# Side-chain substitutions in a minibinder against PanM

The starting design was a 63-residue minibinder that laid two helices against a mostly helical patch of PanM, the aspartate 1-decarboxylase autocleavage activator from Motilimonas. Binding was never measured; all structures and outcomes here were computed.

Target sequence: MRLSCFQANQIEPQLLIDLTKIYNISLVQAQDLVEDANQALFVAMFNDRHIAACKIKKSGATAQLVDFTVRDLTRRRGVGKFLLSQLEQTLAAEGIRQVELTDPNQASIAAFAAAMGYTFDQHVWTKAL

Starting design: MNEADAGLSPRERLMLEKFRFIQARRRRYLAAKRSGSASPAELARMQAAIEYYGALLVRIFGD

Folding the sequences together gives this model.
């Protein structure tokens, strides 16, 4: 299995290419994202291509997950589950105690968030780490 | 050039070469911004060029 998940600490050219397909993001925007101490970018890589990503905004012991996106064109199940699990483990190791999963379209993420152990409160899915 | 990257195709090597060119321009932009040696108009042109070359790289190598 060649699926790996990790925090992107710098922009490489293949990552830039893949990010434009995931987020339609410019080089300057991508650099700003990975260089900001209060933000992070997690990615899933399969066979040398980045096929999923999640932006993170950190505030104290809380991390807000933004634009969690999976481009699983091969129908490989579990990429999103694996990415979320791995970023949760990394964030917990950093001292993050709570994760908020946000999406403007709540119906699109409800089944996934519930399956991953998140609890819904009005407009925010949350999970204690 | 690092031939230890022999697993890279000529296309991949060219992509990396062009990306390094863009990053060198970004370093010059940041240095000029930090030092105050360039006008706001020149900084804007430098940033626009970086964005243009980044988008061009994606268009050429992203298909």
């Amino acid at each position: 299995m060649r699926l790996s998940c990790f925090q992107a600490n710098q922009i490489e050219p293949q990552l830039l290419i893949d990010l434009t397909k995931i987020y339609n993001i410019s080089l300057v925007q991508a650099q700003d994202l990975v260089e900001d101490a209060n933000q992070a970018l997690f990615v899933a890589m399969f066979n040398d291509r980045h096929i999923a990503a999640c932006k993170i905004k950190k505030s104290g012991a809380t991390a807000q997950l933004v634009d969690f996106t999976v481009r699983d064109l091969t129908r490989r199940r579990g990429v999103g589950k694996f990415l979320l699990s791995q970023l949760e483990q990394t964030l917990a190791a950093e001292g993050i105690r709570q994760v908020e999963l946000t999406d403007p379209n709540q119906a699109s993420i409800a089944a996934f968030a519930a399956a991953m152990g998140y609890t819904f409160d009005q407009h925010v899915w949350t999970k204690a780490l | 050039m690092n031939e230890a990257d022999a697993g890279l195709s000529p296309r991949e090597r060219l992509m990396l070469e062009k990306f390094r060119f863009i990053q060198a321009r970004r370093r010059r932009y940041l240095a000029a911004k930090r030092s105050g040696s360039a006008s706001p108009a020149e900084l804007a042109r430098m940033q626009a060029a970086i964005e243009y070359y980044g988008a061009l790289l994606v268009r050429i190598f992203g298909d």

On binder helix 1, M15 and L16 rested on target P13, while F19 lay among target I11, E12, P13 and L27. Binder Q23 hydrogen-bonded to target Q31, and binder R26 formed a salt bridge with target E35. On helix 2, I50 and E51 met target V28, L57 touched target I17, and V58 covered target L16, I17 and T20.

Each design was made from, and compared with, the best one so far, called the parent sequence. All substitutions were in the binder.

## 1. F61L

F61L ranked far worse than the starting design. Binder F61 had only grazed target I17, yet with leucine the binder could not be placed reliably. So light a contact does not explain the loss.

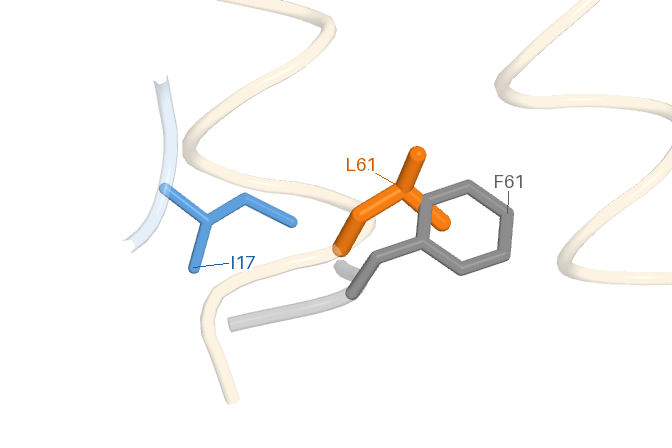
F61L beside target I17, with the old side chain gray, the new one orange and target residues blue. Here and below, any dashes link polar atoms that lie close in one sampled model; the description keeps to bonds found in a majority of the models.

## 2. R26K

R26K was predicted to diminish binding. Lysine kept the contact with target Q31 and the salt bridge to target E35, and added a hydrogen bond to Q31. Arginine's broader charged group may suit this site better, but the contacts showed no deficit.

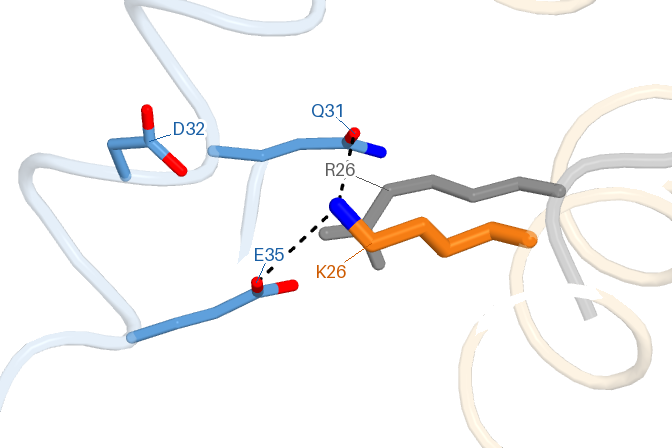
R26K with target Q31, D32 and E35.

## 3. L16F/R26Q

The predicted effect of L16F/R26Q was strongly negative, and no dependable complex emerged. Phenylalanine added bulk beside target P13, while glutamine removed the charge that had paired with target E35. Either could have been responsible.

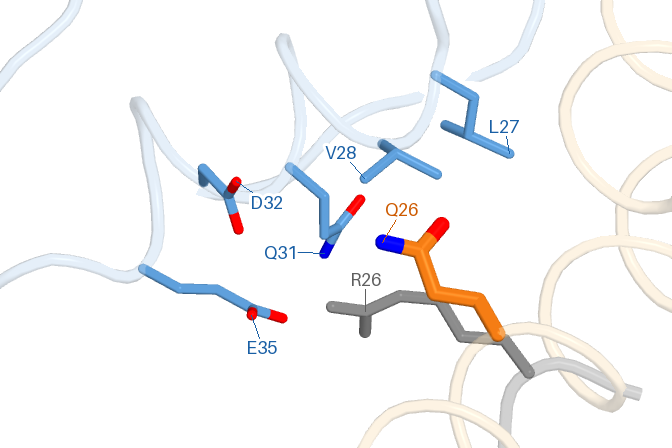
R26Q with target L27, V28, Q31, D32 and E35.

## 4. F19S

F19S was predicted to bind far worse. The ring had spanned target I11, E12, P13 and L27, and without it the binder's position became uncertain. Small, polar serine probably could not cover this largely nonpolar surface.

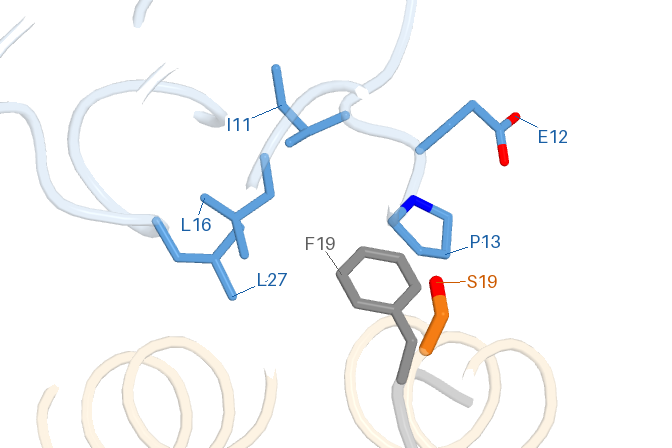
F19S among target I11, E12, P13, L16 and L27.

## 5. M15R

M15R was superior by the score and became the parent sequence. Methionine had touched only target P13, whereas arginine also reached target Q14 and I17 and hydrogen-bonded to Q14. A long aliphatic stem with a polar tip plausibly suited this mixed surface.

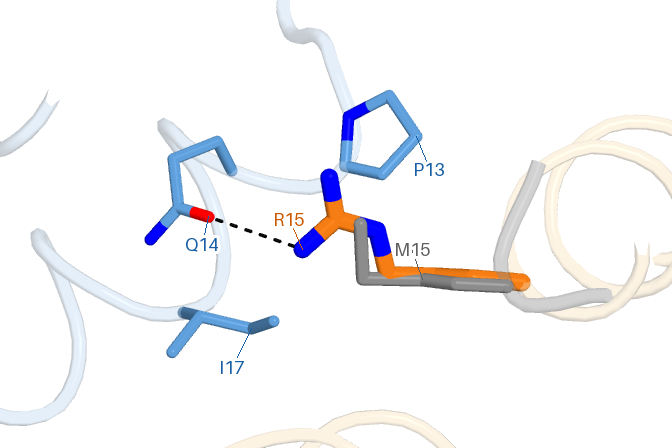
M15R against target P13, Q14 and I17.

## 6. I60V

I60V left the ranking essentially unchanged and was not kept. Neither residue at this helix 2 position made lasting contact with PanM, so the missing carbon probably mattered little.

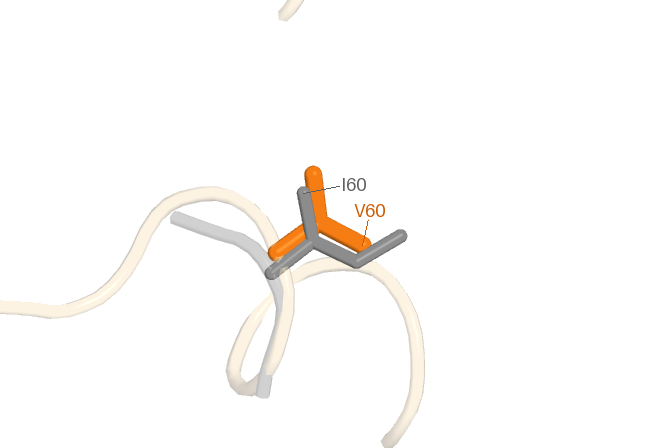
I60V, with no target residue close enough to draw.

## 7. F21R/I50V

F21R/I50V was predicted to boost binding, and both substitutions were carried forward. Binder position 21 had no steady target contact before or after. I50 had leaned on target V28, but the smaller valine only brushed target L27 and V28, and binder Q47 also eased away from V28. These contacts do not explain the gain, and neither substitution was tested alone.

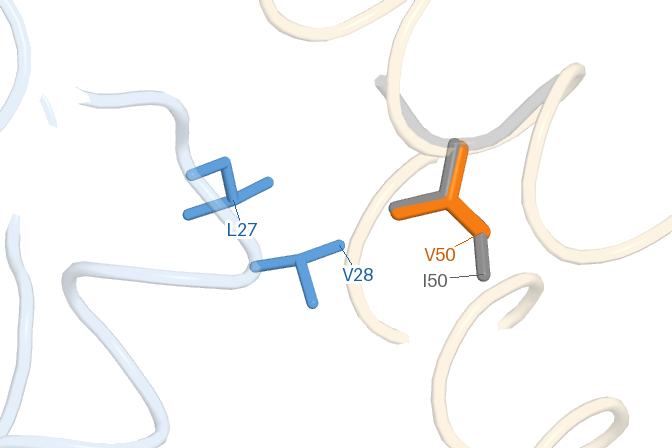
I50V near target L27 and V28.

## 8. L16G/F61R

L16G/F61R ranked far worse than the parent sequence and gave no trustworthy binding arrangement. Binder L16 and F61 had only skimmed target P13 and I17, respectively. Glycine may have destabilized helix 1, or arginine may have been a poor substitute for the ring near I17.

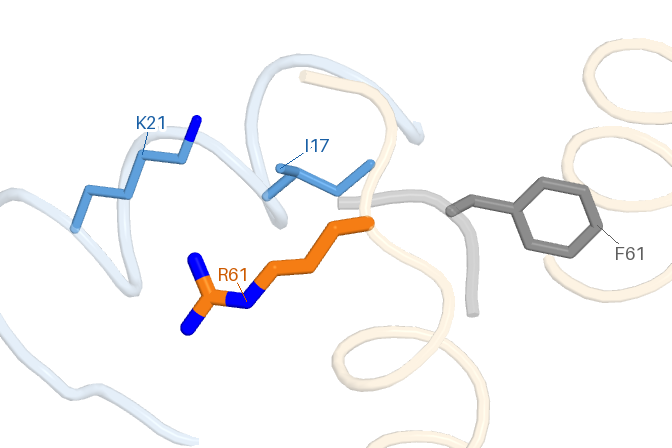
F61R near target I17 and K21.

## 9. R26N/V58E

R26N/V58E ranked about level with the parent sequence and was not retained. Asparagine gave up the salt bridge to target E35, but touched target V28 and hydrogen-bonded to target Q31. Glutamate lost valine's packing against target L16, I17 and T20.

The binder also shifted. Its R20 gained a salt bridge with target E12, and its Q23 met target L27 and hydrogen-bonded to the backbone of target I11. Meanwhile, binder R15 lost its packing on target P13 and its bond to target Q14, and binder I22 left target L27. Gains and losses may have cancelled.

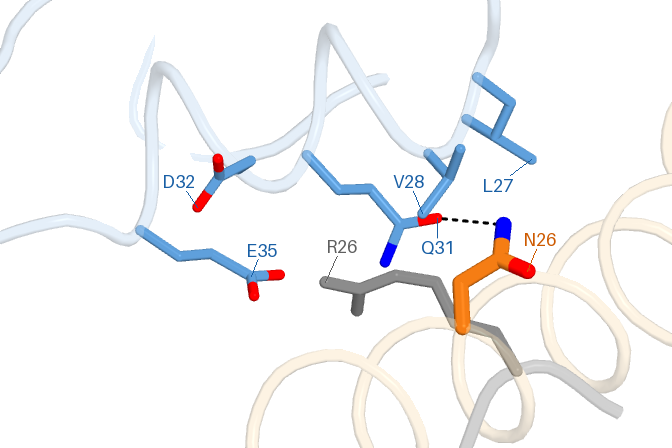
R26N with target L27, V28, Q31, D32 and E35.

## 10. D63Q

The predicted effect of D63Q was neutral, and the parent sequence stood. The binder's terminal aspartate had made glancing contact with target K21 and R49, and glutamine still grazed K21. The side chain's charge apparently contributed little.

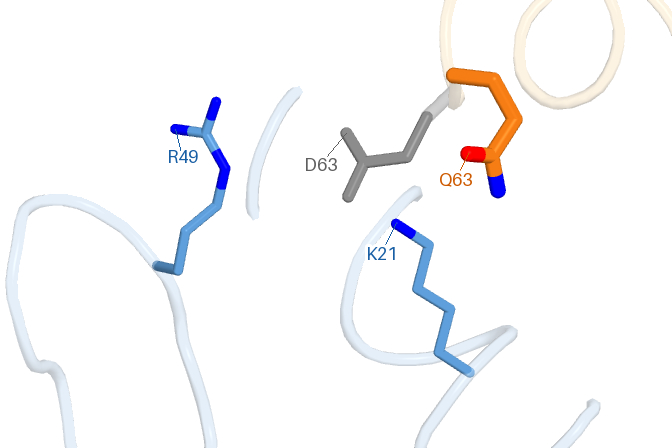
D63Q near target K21 and R49.

## 11. Y29R

Y29R was far inferior by the score, leaving the binder without a convincing placement. This helix 1 tyrosine had no persistent target contact, so the interface offers no explanation. It may have supported the binder's own fold.

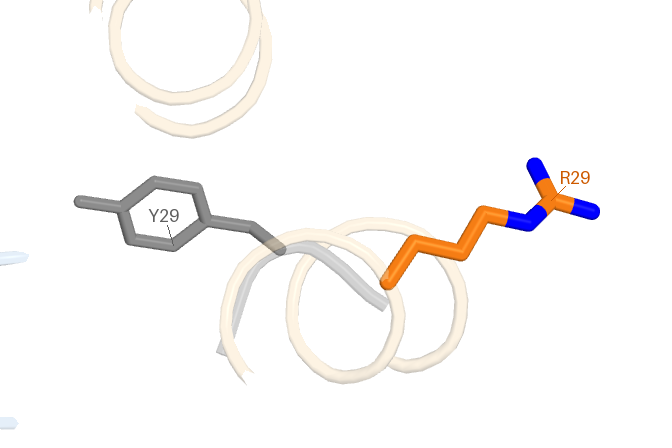
Y29R laid onto the parent's pose, with no target residue close enough to draw.

## 12. V58W

V58W was predicted to diminish binding sharply. Valine had fitted against target L16, I17 and T20, whereas the tryptophan design could not be docked with confidence. The much larger side chain probably crowded the target helix.

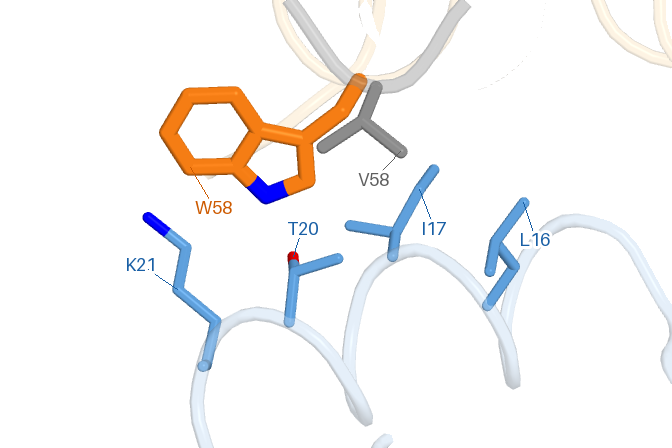
V58W against target L16, I17, T20 and K21.

## 13. R15E/L16I

R15E/L16I ranked far worse, with no reliable pose. Binder R15 had lain across target P13 and I17 and bonded to target Q14, while binder L16 just grazed P13. Glutamate shortened the side chain and reversed its charge, and isoleucine favors helices less than leucine does. Their effects could not be separated.

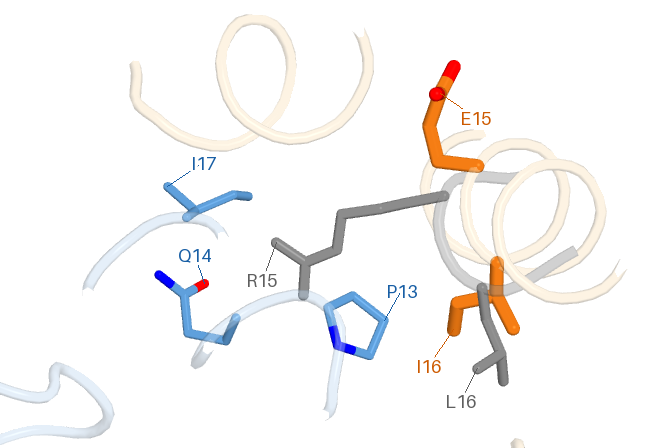
R15E/L16I laid onto the parent's pose, beside target P13, Q14 and I17.

## 14. Q47L

Q47L was predicted to bind better and joined the parent sequence. Glutamine on helix 2 had scarcely reached target V28, but leucine settled against it. Covering that valine with a nonpolar partner is the likely reason for the gain.

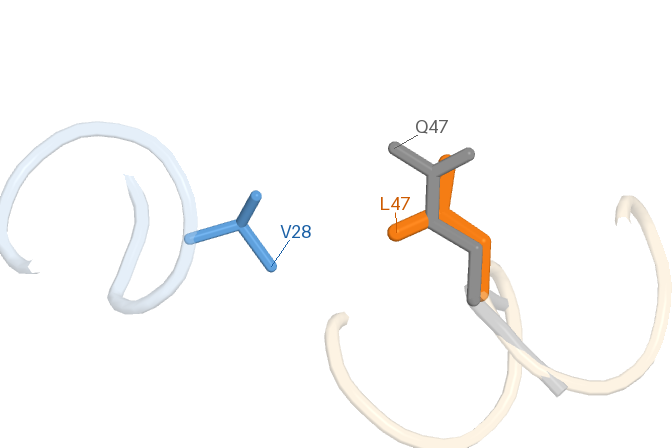
Q47L beside target V28.

## 15. E51L

For E51L, the predicted effect was strongly negative. Glutamate had made only marginal contact with target S26 and V28, yet leucine left the binding mode unresolved. The contacts do not account for this, but extra hydrophobicity near V28 was evidently not favored at every position.

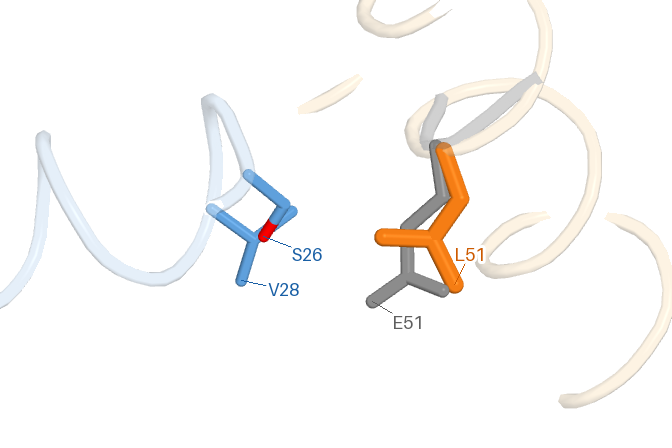
E51L laid onto the parent's pose, near target S26 and V28.

## 16. A6R

A6R made no appreciable difference to the ranking and was set aside. Neither alanine nor arginine engaged PanM steadily from this binder loop, consistent with a position outside the interface.

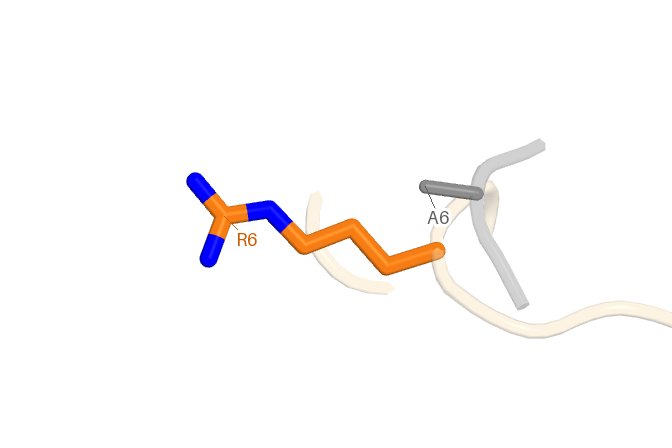
A6R, with no target residue close enough to draw.

## 17. F19Y/G62N

F19Y/G62N was predicted to bind about as well as the parent sequence and was not adopted. Tyrosine stayed against target I11, E12, P13 and L27 and hydrogen-bonded to the I11 backbone, but lost target L16. Where glycine had brushed target I17, asparagine bonded to target K21. Binder Q23 gained a hydrogen bond to target Q31, while binder L16 lost its packing on target P13. The new bonds may only have repaid the lost packing and the cost of displacing water.

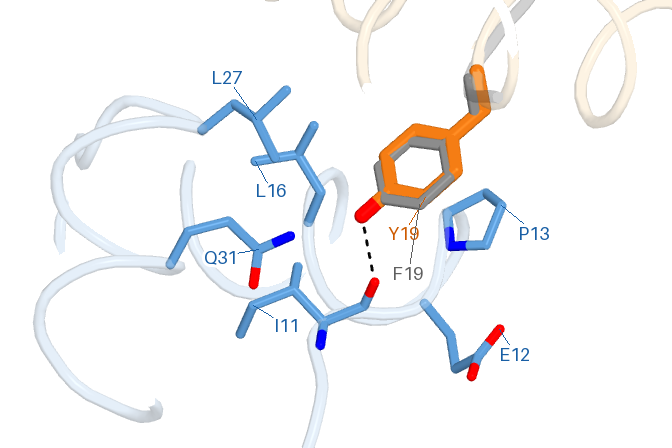
F19Y among target I11, E12, P13, L16, L27 and Q31.

## The final design and what PanM favors

Design 14 was the best overall. It carried M15R/F21R/Q47L/I50V and ranked far better than the starting design.

Final sequence: MNEADAGLSPRERLRLEKFRRIQARRRRYLAAKRSGSASPAELARMLAAVEYYGALLVRIFGD

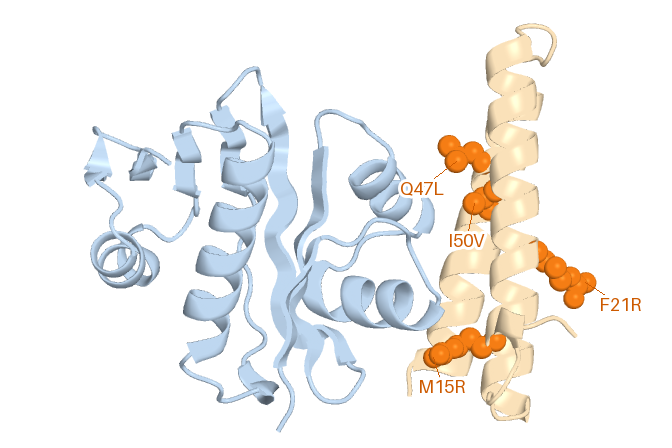
The final complex, with PanM pale blue, the binder pale orange and the side chains that differ from the start as orange spheres.

On binder helix 1, the predictions favored an aromatic ring at position 19, over target I11, E12, P13, L16 and L27. Nonpolar neighbors extended this patch, with binder L16 on target P13 and binder I22 on target L27. Arginine was preferred at both ends: at 15, along target P13, Q14 and I17, and at 26, against target Q31 and paired with target D32 and E35.

On helix 2, they favored aliphatic side chains of modest size: L47 and V50 around target V28, and V58 against target L16 and T20. The gain with V50 was seen only alongside F21R.

The predictions argued against a small polar residue at binder position 19, lysine at 26 and a bulky ring at 58, and extra hydrogen bonds did not reliably help. Every design that altered binder L16 ranked far worse, though each carried a second substitution. They also favored keeping binder Y29, E51 and F61, where the replacements tried were costly despite little or no target contact.